# Nanobody variants against RecF

The target was the DNA replication and repair protein RecF from *Pseudoalteromonas atlantica*.

Target sequence: MKLDSVQIRNLRNLQHVTFKPSHGVNFILGINGSGKSSILEAIHYLGFGRSFRTSKHKNVIQNEQESFTVFCECLEDSTTQRLGLSRSINDTVSVSINGIKGNKVSDLVSLLPVQIFTPQSSDILLGAPKLRRKYIDWCLFHVEHSFLTCSNAYSRLLKHNNALCRKQQVGYANPQRVYWTDLLAQYGSELTEFRNAMMTRLIPLITSNLAQFLPEFCVEISYYRGWEKGLELNEALTKSADRDYKNGYISVGPHKADVRFKISGKPAQEVLSRGQLRMLVAALQLATTQCLMSYTQKTCIFLLDDVGAELDAAKREVFIDRLLESNTQLFVTAIEEHQLEFIDKYQNKKMFHVEHGQVREES

Starting nanobody, numbered sequentially along the chain: EVQLVESGGGLVQPGRSLTLSCAASGFSFHEYSYTWYRQAPGKQRELVAFINGDSTLWADSVKGRFTISRDNAKNSIYLQMNSLRPEDTALYYCAAETFYWEKGEVSSDYWGQGTQVTVSS

This is the structural model for those sequences.
Amino acid sequence: MKLDSVQIRNLRNLQHVTFKPSHGVNFILGINGSGKSSILEAIHYLGFGRSFRTSKHKNVIQNEQESFTVFCECLEDSTTQRLGLSRSINDTVSVSINGIKGNKVSDLVSLLPVQIFTPQSSDILLGAPKLRRKYIDWCLFHVEHSFLTCSNAYSRLLKHNNALCRKQQVGYANPQRVYWTDLLAQYGSELTEFRNAMMTRLIPLITSNLAQFLPEFCVEISYYRGWEKGLELNEALTKSADRDYKNGYISVGPHKADVRFKISGKPAQEVLSRGQLRMLVAALQLATTQCLMSYTQKTCIFLLDDVGAELDAAKREVFIDRLLESNTQLFVTAIEEHQLEFIDKYQNKKMFHVEHGQVREES
Amino acid sequence: EVQLVESGGGLVQPGRSLTLSCAASGFSFHEYSYTWYRQAPGKQRELVAFINGDSTLWADSVKGRFTISRDNAKNSIYLQMNSLRPEDTALYYCAAETFYWEKGEVSSDYWGQGTQVTVSS
């Protein structure tokens, strides 16, 4: 779905903001502290159920307010959808879909595929394997209808099996431990099958994008499933059991998975400059956007925060062009208009100015 | 305030049935998955049954005897306990947990105070 209108209430310095974005590209200009990133944060909240800027929901709520609200109207095949999310200080979440309340956050976020590129996006490469697992899992969430149920079951079983390991570490053996471990293996194997299939789809797309963004490098991309080759997961769990009981946690499985990027046998993050790492991330996020379009025909909403600081002018234009080719609705923030000198070529665009938490359309 | 309140416990003879309920208030009931736990005197807490949407899991010791269900209209979770045995004697309590798919982990925990089930002749 593409956004036709957005309403934001009591989110940071945005007391009451309404605007009607273009279905193409939307440029949002303002100085630091004006509220431009808070507009992206509002849209991000609709697509993730959380902020990209803070883990603490209270920091998103405007000072002295009880809650914030984000509301949008979306167009899908000539049908208007009305979507809303509100989050209170006491962490109460309310989701409205076409005037009907009581929906899950997952119901809302499944309707609005959102991706974001920020100054911190290189953390997907520099950070822990969890961030690379989230990269795959975002695409799975939107492409594979059974993924969420499988992932939830695995995570709950992992928590339970970790607790069993801790109890055995202090001398309390559970007589049902094999039963719980076999269930963990069943759901872990299914989760791994989803991820293997997704990586098979993503690797060619990433490789193609890298030929354009980093033509001087041959980046080798591989998926580590989280346990030894040649074993079924139940065999790997049995093999690690004594170590896991001694240490108090499950040490093998899809929760230990990773995506590895290498150049000439070395980790890419040890070879690439910071600017080159940002180009690798751009190639990754373009690949998930392309995959979403190819398999679901869904529109991705793509947020580019502080584009002038993250990409040189030629790479910005190429990245935006490739995203628009993938049926993407873009929201791009910048401090100064000269950072956007290439925008005259886009016919389907809008420009917005943000000052003191107020938004006006230039036209 | 967030509350989970269990009820339906009591003294019952072996082979009989009980239905436990867990009433939730003060939060978005639909956002959570729900787990019944039990703890017998001198024993560690153990998972009995779990429900998330249409997905259910249960302990091997209760499989085929216990059923977990939810009623979204009443914001309530039920544990139907059939063919009760003396080893089912425990304090039973419910927990509410969310899964943030983007984090890949179970994050929020709310716990009830529990309801006692005693299976004895």
């Amino acid at each position: 779905m593409k956004l036709d209108s957005v309403q934001i209430r009591n989110l940071r310095n945005l007391q009451h903001v309404t605007f009607k974005p273009s279905h193409g590209v939307n440029f949002i200009l303002g100085i630091n502290g004006s509220g431009k990133s808070s507009i992206l944060e509002a849209i991000h909240y609709l697509g993730f159920g959380r902020s990209f800027r803070t883990s603490k929901h209270k920091n998103v709520i405007q000072n002295e307010q009880e809650s914030f609200t984000v509301f949008c109207e979306c167009l899908e095949d000539s049908t208007t959808q009305r979507l809303g999310l509100s989050r209170s200080i006491n962490d109460t979440v309310s989701v409205s879909i076409n005037g009907i309340k009581g929906n899950k956050v997952s119901d809302l976020v499944s309707l609005l595929p959102v991706q974001i590129f920020t100054p911190q996006s290189s953390d997907i490469l520099l950070g822990a394997p969890k961030l690379r697992r989230k990269y795959i899992d975002w695409c799975l969430f939107h492409v594979e209808h059974s993924f969420l149920t499988c992932s939830n079951a695995y995570s709950r079983l992992l928590k339970h099996n970790n607790a069993l390991c801790r109890k055995q570490q202090v001398g309390y053996a559970n007589p049902q431990r094999v039963y719980w471990t076999d269930l963990l293996a069943q759901y872990g194997s299914e989760l791994t099958e989803f991820r293997n299939a997704m990586m098979t789809r993503l690797i060619p797309l990433i490789t193609s994008n890298l030929a354009q963004f980093l033509p001087e490098f041959c980046v080798e991309i591989s998926y580590y499933r989280g346990w030894e080759k040649g074993l079924e997961l139940n065999e790997a769990l049995t093999k690690s059991a004594d170590r896991d009981y001694k240490n108090g946690y499950i040490s093998v499985g899809p929760h230990k998975a990773d995506v590895r990027f290498k150049i000439s046998g070395k980790p890419a993050q040890e070879v690439l400059s910071r600017g080159q790492l940002r180009m690798l991330v751009a190639a990754l996020q373009l690949a998930t956007t392309q995959c979403l379009m190819s398999y679901t025909q869904k529109t991705c909403i793509f947020l580019l925060d502080d584009v002038g600081a993250e990409l040189d002018a030629a790479k910005r234009e190429v990245f935006i062009d490739r995203l628009l080719e993938s049926n993407t609705q873009l929201f791009v923030t910048a401090i100064e208009e000269h950072q956007l000198e290439f925008i005259d070529k886009y016919q389907n665009k809008k420009m917005f100015h943000v000052e003191h938490g107020q938004v006006r359309e230039e036209s | 305030e967030v509350q989970l309140v269990e009820s339906g416990g009591g003294l019952v003879q072996p082979g009989r049935s009980l239905t436990l309920s867990c009433a939730a208030s003060g939060f978005s009931f639909h956002e959570y998955s729900y787990t019944w736990y039990r703890q017998a005197p001198g024993k560690q807490r153990e998972l009995v049954a779990f429900i998330n949407g249409d997905s259910t899991l249960w302990a091997d010791s209760v499989k085929g005897r216990f059923t977990i269900s939810r009623d979204n209209a009443k914001n309530s979770i039920y544990l139907q306990m059939n063919s009760l045995r003396p080893e089912d004697t425990a304090l039973y309590y419910c927990a509410a947990e969310t899964f943030y798919w983007e984090k890949g982990e179970v994050s929020s925990d709310y716990w009830g105070q529990g309801t006692q089930v005693t299976v004895s002749s």

All structures and binding changes were computed rather than measured, and reflect how a structure prediction model rated each variant's interface.

## 1. Lys103Thr

Lys103, in the nanobody's CDR3, only grazed RecF Lys130 and Lys134. Replacing it with threonine was predicted to boost binding, and this variant became the reference.

Thr103 made no stable target contact. The benefit may have come from removing a positive charge beside two target lysines.

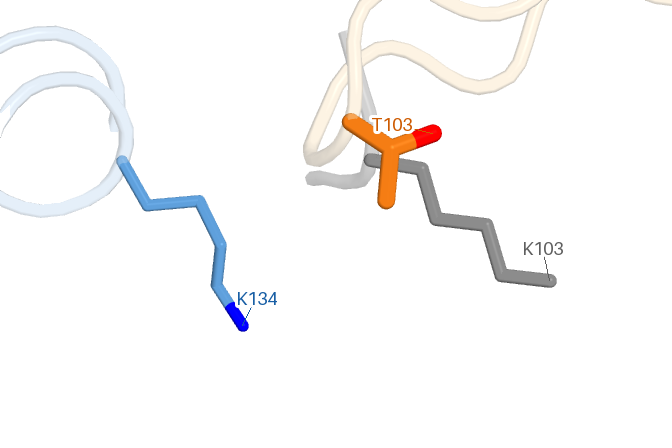
Lys103Thr near RecF Lys134, with the old side chain in gray, the new one in orange and the target residue in blue. Throughout, dashed lines are the polar contacts of just the one model drawn; the text follows the consensus of the predictions, so the two can differ.

## 2. Ser107Leu

Ser107 in CDR3 made marginal contact with RecF Lys159. The leucine variant was predicted to bind far more weakly and was dropped.

The complex could not be modelled with confidence, so no contacts could explain the loss.

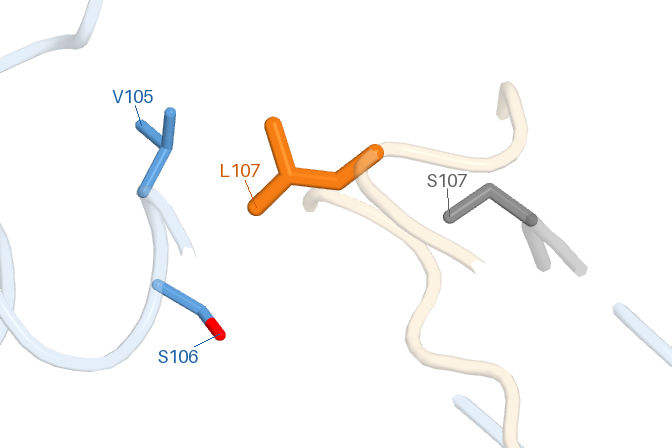
Ser107Leu with RecF Val105 and Ser106, the old nanobody superimposed on the new pose.

## 3. Ser108Asn

Ser108 in CDR3 hydrogen-bonded to RecF Lys159. Asparagine here was expected to enhance affinity greatly and was carried forward.

Asn108 had no persistent target partner, but elsewhere in the loop Tyr100 gained a hydrogen bond to the RecF Phe48 backbone, Thr103 met RecF Lys130, and Glu105 formed a salt bridge with RecF Arg50. The mutation probably acted indirectly, by changing how CDR3 sat.

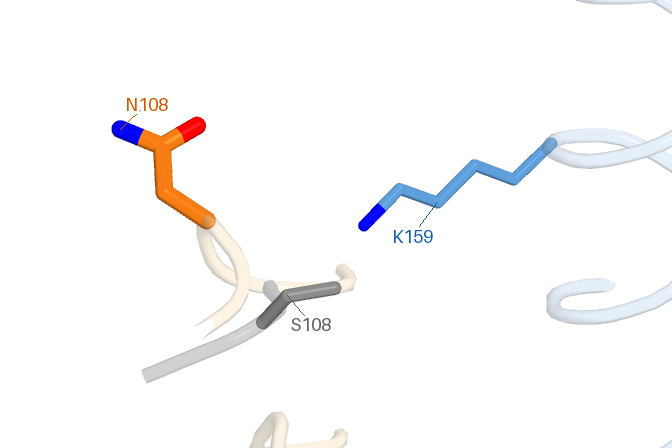
Ser108Asn beside RecF Lys159.

## 4. Tyr100Gln and Val106Trp

In CDR3, Tyr100 bonded to the RecF Phe48 backbone and leaned on Arg50, while Val106 rested against RecF Ser155 and Lys159. Together the mutations were expected to hurt binding, and the reference stood.

Gln100 held no lasting contact. Trp106 kept valine's partners, reached RecF Arg156 and bonded to the Ser155 backbone, but nanobody Phe99 lost its packing against RecF Ser151 and Asn152. Either the lost tyrosine contacts or crowding by tryptophan could have been responsible.

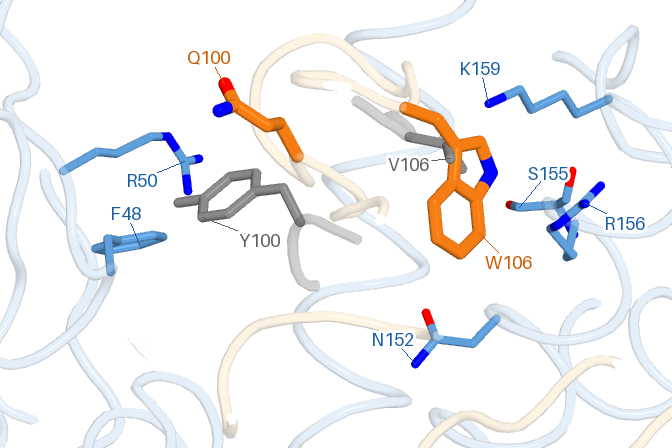
Tyr100Gln and Val106Trp with RecF Phe48, Arg50, Ser155, Arg156 and Lys159.

## 5. His30Leu and Ser33Asp

In CDR1, His30 touched RecF Gly102 and bonded to its backbone, whereas Ser33 had no consistent partner. The pair left predicted binding about the same and was not kept.

Leu30 retained only the packing. Asp33 bonded to RecF Asn152 and formed a salt bridge with Arg156, but nanobody Tyr37 lost its hydrogen bond to that arginine. Gains and losses may have cancelled.

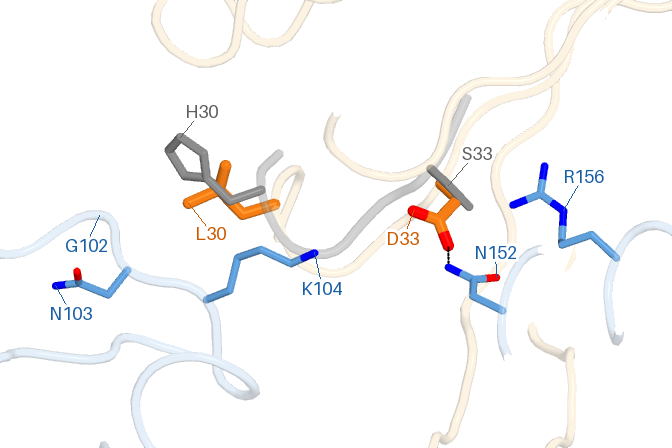
His30Leu and Ser33Asp with RecF Gly102, Asn152 and Arg156.

## 6. His30Tyr and Ser33Glu

The reference still had His30 against RecF Gly102 and Ser33 unengaged. This pair was expected to make little difference to affinity and was set aside.

Tyr30 lay against RecF Gly102 and Asn103 and bonded to the Val93 backbone. Glu33 paired with RecF Lys104 and touched Arg156. Nanobody Tyr37, Asn52 and Tyr100 lost hydrogen bonds, perhaps offsetting these additions.

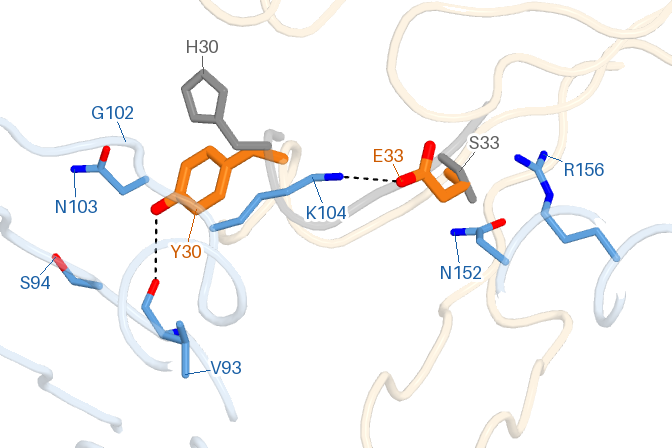
His30Tyr and Ser33Glu with RecF Val93, Gly102, Asn103, Lys104 and Arg156.

## 7. Ser33Glu and Tyr100Asp

Nanobody Ser33 lacked a partner, and Tyr100 contacted RecF Phe48 and Arg50. The double variant was predicted to bind more tightly and became the reference.

Glu33 formed a salt bridge with RecF Lys104, bonded to Asn152 and lay along Arg156. Asp100 paired with RecF Arg50. Both acids plausibly suited their basic surroundings, though neither was tested alone.

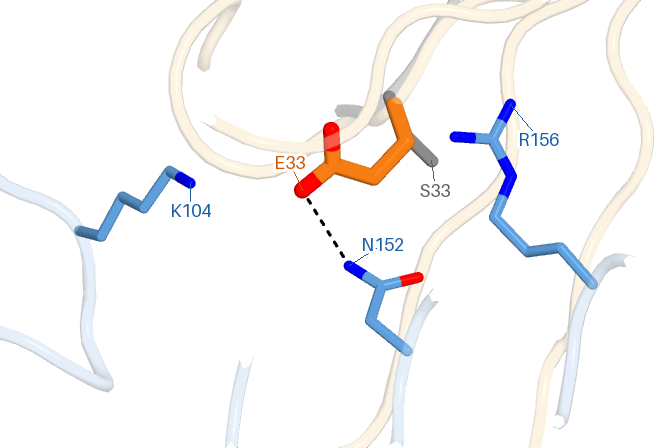
Ser33Glu with RecF Lys104, Asn152 and Arg156.

## 8. Asn52Gly

Asn52 in CDR2 bonded to the RecF Thr149 backbone and touched Ala153. With glycine, predicted binding was essentially unchanged, so asparagine stayed.

Gly52 merely brushed RecF Asn152, which gained a hydrogen bond from nanobody Ser55. The asparagine's contacts appeared replaceable.

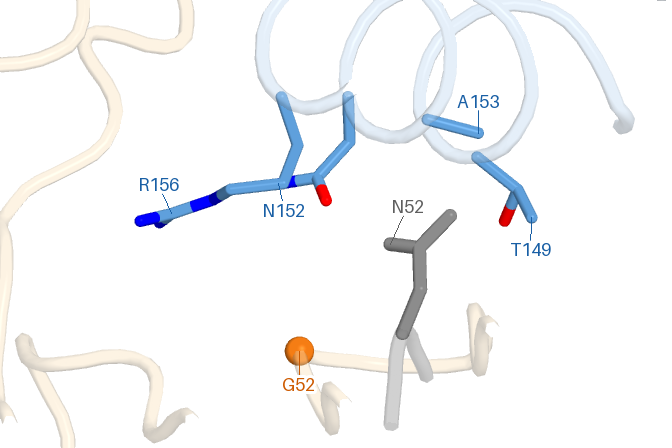
Asn52Gly with RecF Thr149, Asn152, Ala153 and Arg156.

## 9. Asn52Thr

Threonine next replaced the same asparagine, which faced RecF Thr149 and Ala153. It was expected neither to help nor to hurt, and was not retained.

Thr52 kept the Ala153 contact and bonded to RecF Asn152 instead, apparently an even exchange of hydrogen bonds.

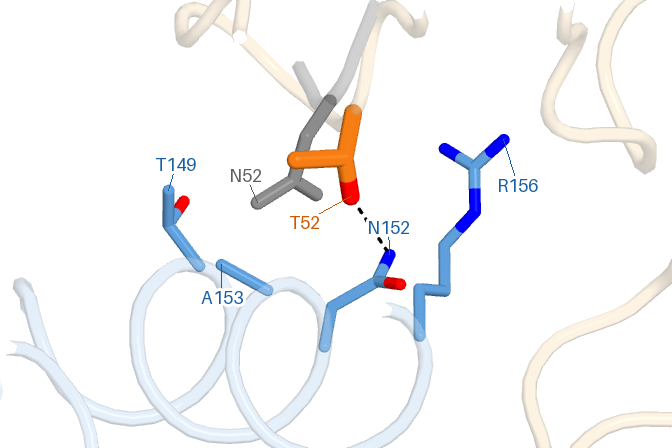
Asn52Thr with RecF Thr149, Asn152, Ala153 and Arg156.

## 10. Thr103Trp

Thr103 in CDR3 now sat against RecF Lys130 and Lys134. Tryptophan was predicted to diminish binding, and threonine remained.

Trp103 touched both lysines and added RecF Leu131, yet Glu33, Tyr34 and Thr35 in CDR1 lost hydrogen bonds to RecF Asn152 or Arg156. The bulky ring may have shifted the nanobody's seating.

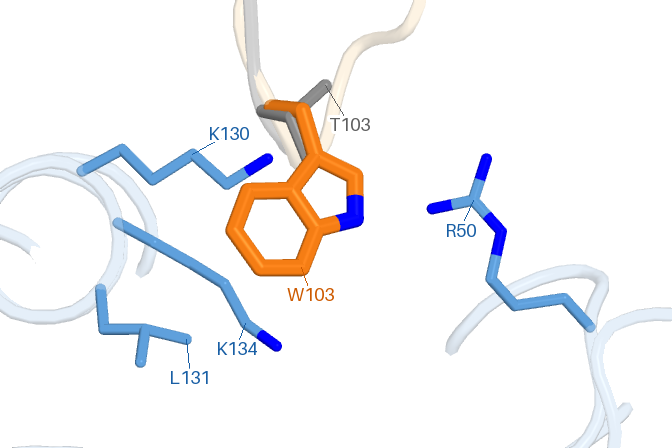
Thr103Trp with RecF Arg50, Lys130, Leu131 and Lys134.

## 11. Asn52Ala

Nanobody Asn52 still contacted RecF Thr149 and Ala153. Alanine was expected to enhance affinity slightly and entered the reference.

Ala52 nestled against RecF Asn152 and Ala153, and framework Glu46 gained a hydrogen bond to RecF Gln176. A methyl group may have supplied packing that glycine lacked, without the cost of burying a polar group as with asparagine or threonine.

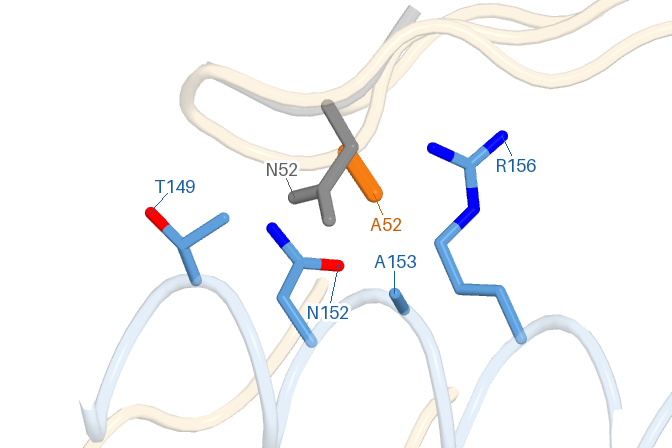
Asn52Ala with RecF Thr149, Asn152, Ala153 and Arg156.

## 12. Gly53Gln and Glu97Asp

Gly53 in CDR2 skimmed RecF Thr149 and Asn152, while Glu97 in CDR3 formed salt bridges with RecF Arg156 and Lys159. The variant was predicted to bind about as tightly as the reference and was not adopted.

Gln53 reached RecF Lys104, and Asp97 preserved both salt bridges. The shorter acid seemed adequate, although opposing effects of the two mutations could not be excluded.

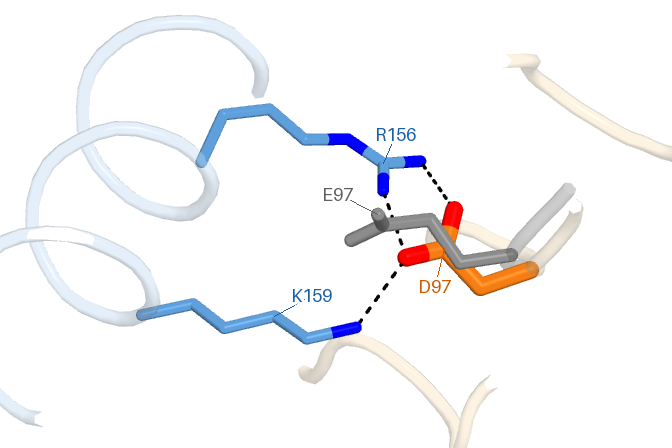
Glu97Asp with RecF Arg156 and Lys159.

## 13. Glu102Ser

Glu102 in CDR3 lay against RecF Phe48 and formed salt bridges with Arg50 and Lys134. Serine was expected to reduce affinity, so glutamate stayed.

Ser102 managed only a hydrogen bond to RecF Arg50. It probably lacked the charge and reach to engage both basic residues.

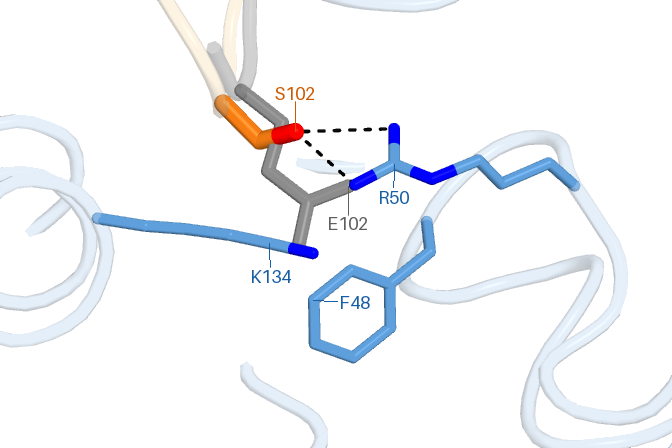
Glu102Ser with RecF Phe48, Arg50 and Lys134.

## 14. Glu33Tyr

Glu33 in CDR1 paired with RecF Lys104 and Arg156 and bonded to Asn152. Predicted affinity hardly moved with tyrosine, and the reference was kept.

Tyr33 rested against RecF Asn152 and Arg156. Aromatic packing may have compensated for the salt bridges, suggesting that charge was not essential here.

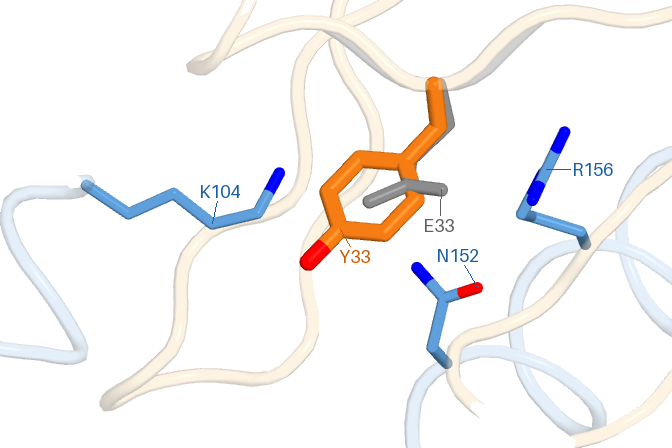
Glu33Tyr with RecF Lys104, Asn152 and Arg156.

## Final design

The best design came from variant 11 and carried Ser33Glu, Asn52Ala, Tyr100Asp, Lys103Thr and Ser108Asn. It was predicted to bind far more tightly than the starting nanobody.

Final sequence: EVQLVESGGGLVQPGRSLTLSCAASGFSFHEYEYTWYRQAPGKQRELVAFIAGDSTLWADSVKGRFTISRDNAKNSIYLQMNSLRPEDTALYYCAAETFDWETGEVSNDYWGQGTQVTVSS

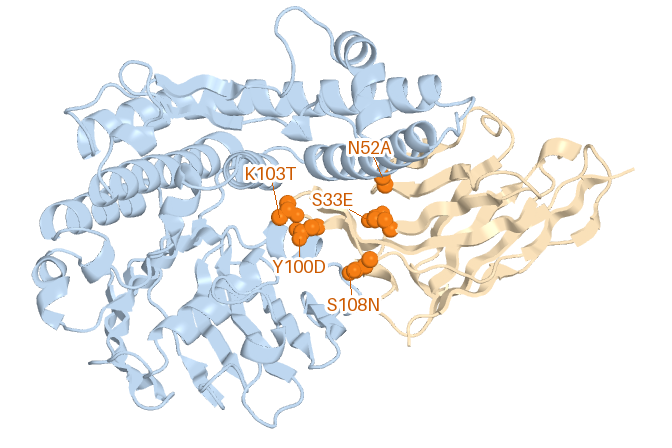
The final complex, with RecF in pale blue, the nanobody in pale orange and the mutated side chains as orange spheres.

## What the predictions favored

The predictions favored acids facing RecF's basic surface, most clearly nanobody Glu102 against RecF Arg50 and Lys134. Nanobody Glu33, Glu97, Asp100, Glu105 and Asp109 also formed salt bridges, although position 33 tolerated tyrosine. Compact residues were preferred at 103 (threonine) and, slightly, at 52 (alanine). Asn108 gave the largest predicted gain without steadily touching the target.

Nonpolar contacts were modelled but never tested by mutation: Trp101 sat among RecF Phe48, Trp138 and Phe141, Leu47 against RecF His160 and Trp180, and Phe50, Leu57 and Phe99 along the target helix bearing Arg156.

The predictions argued against leucine at nanobody position 107, lysine or tryptophan at 103, serine at 102, and Gln100 combined with Trp106. Extra local contacts often brought no predicted benefit when others were lost elsewhere.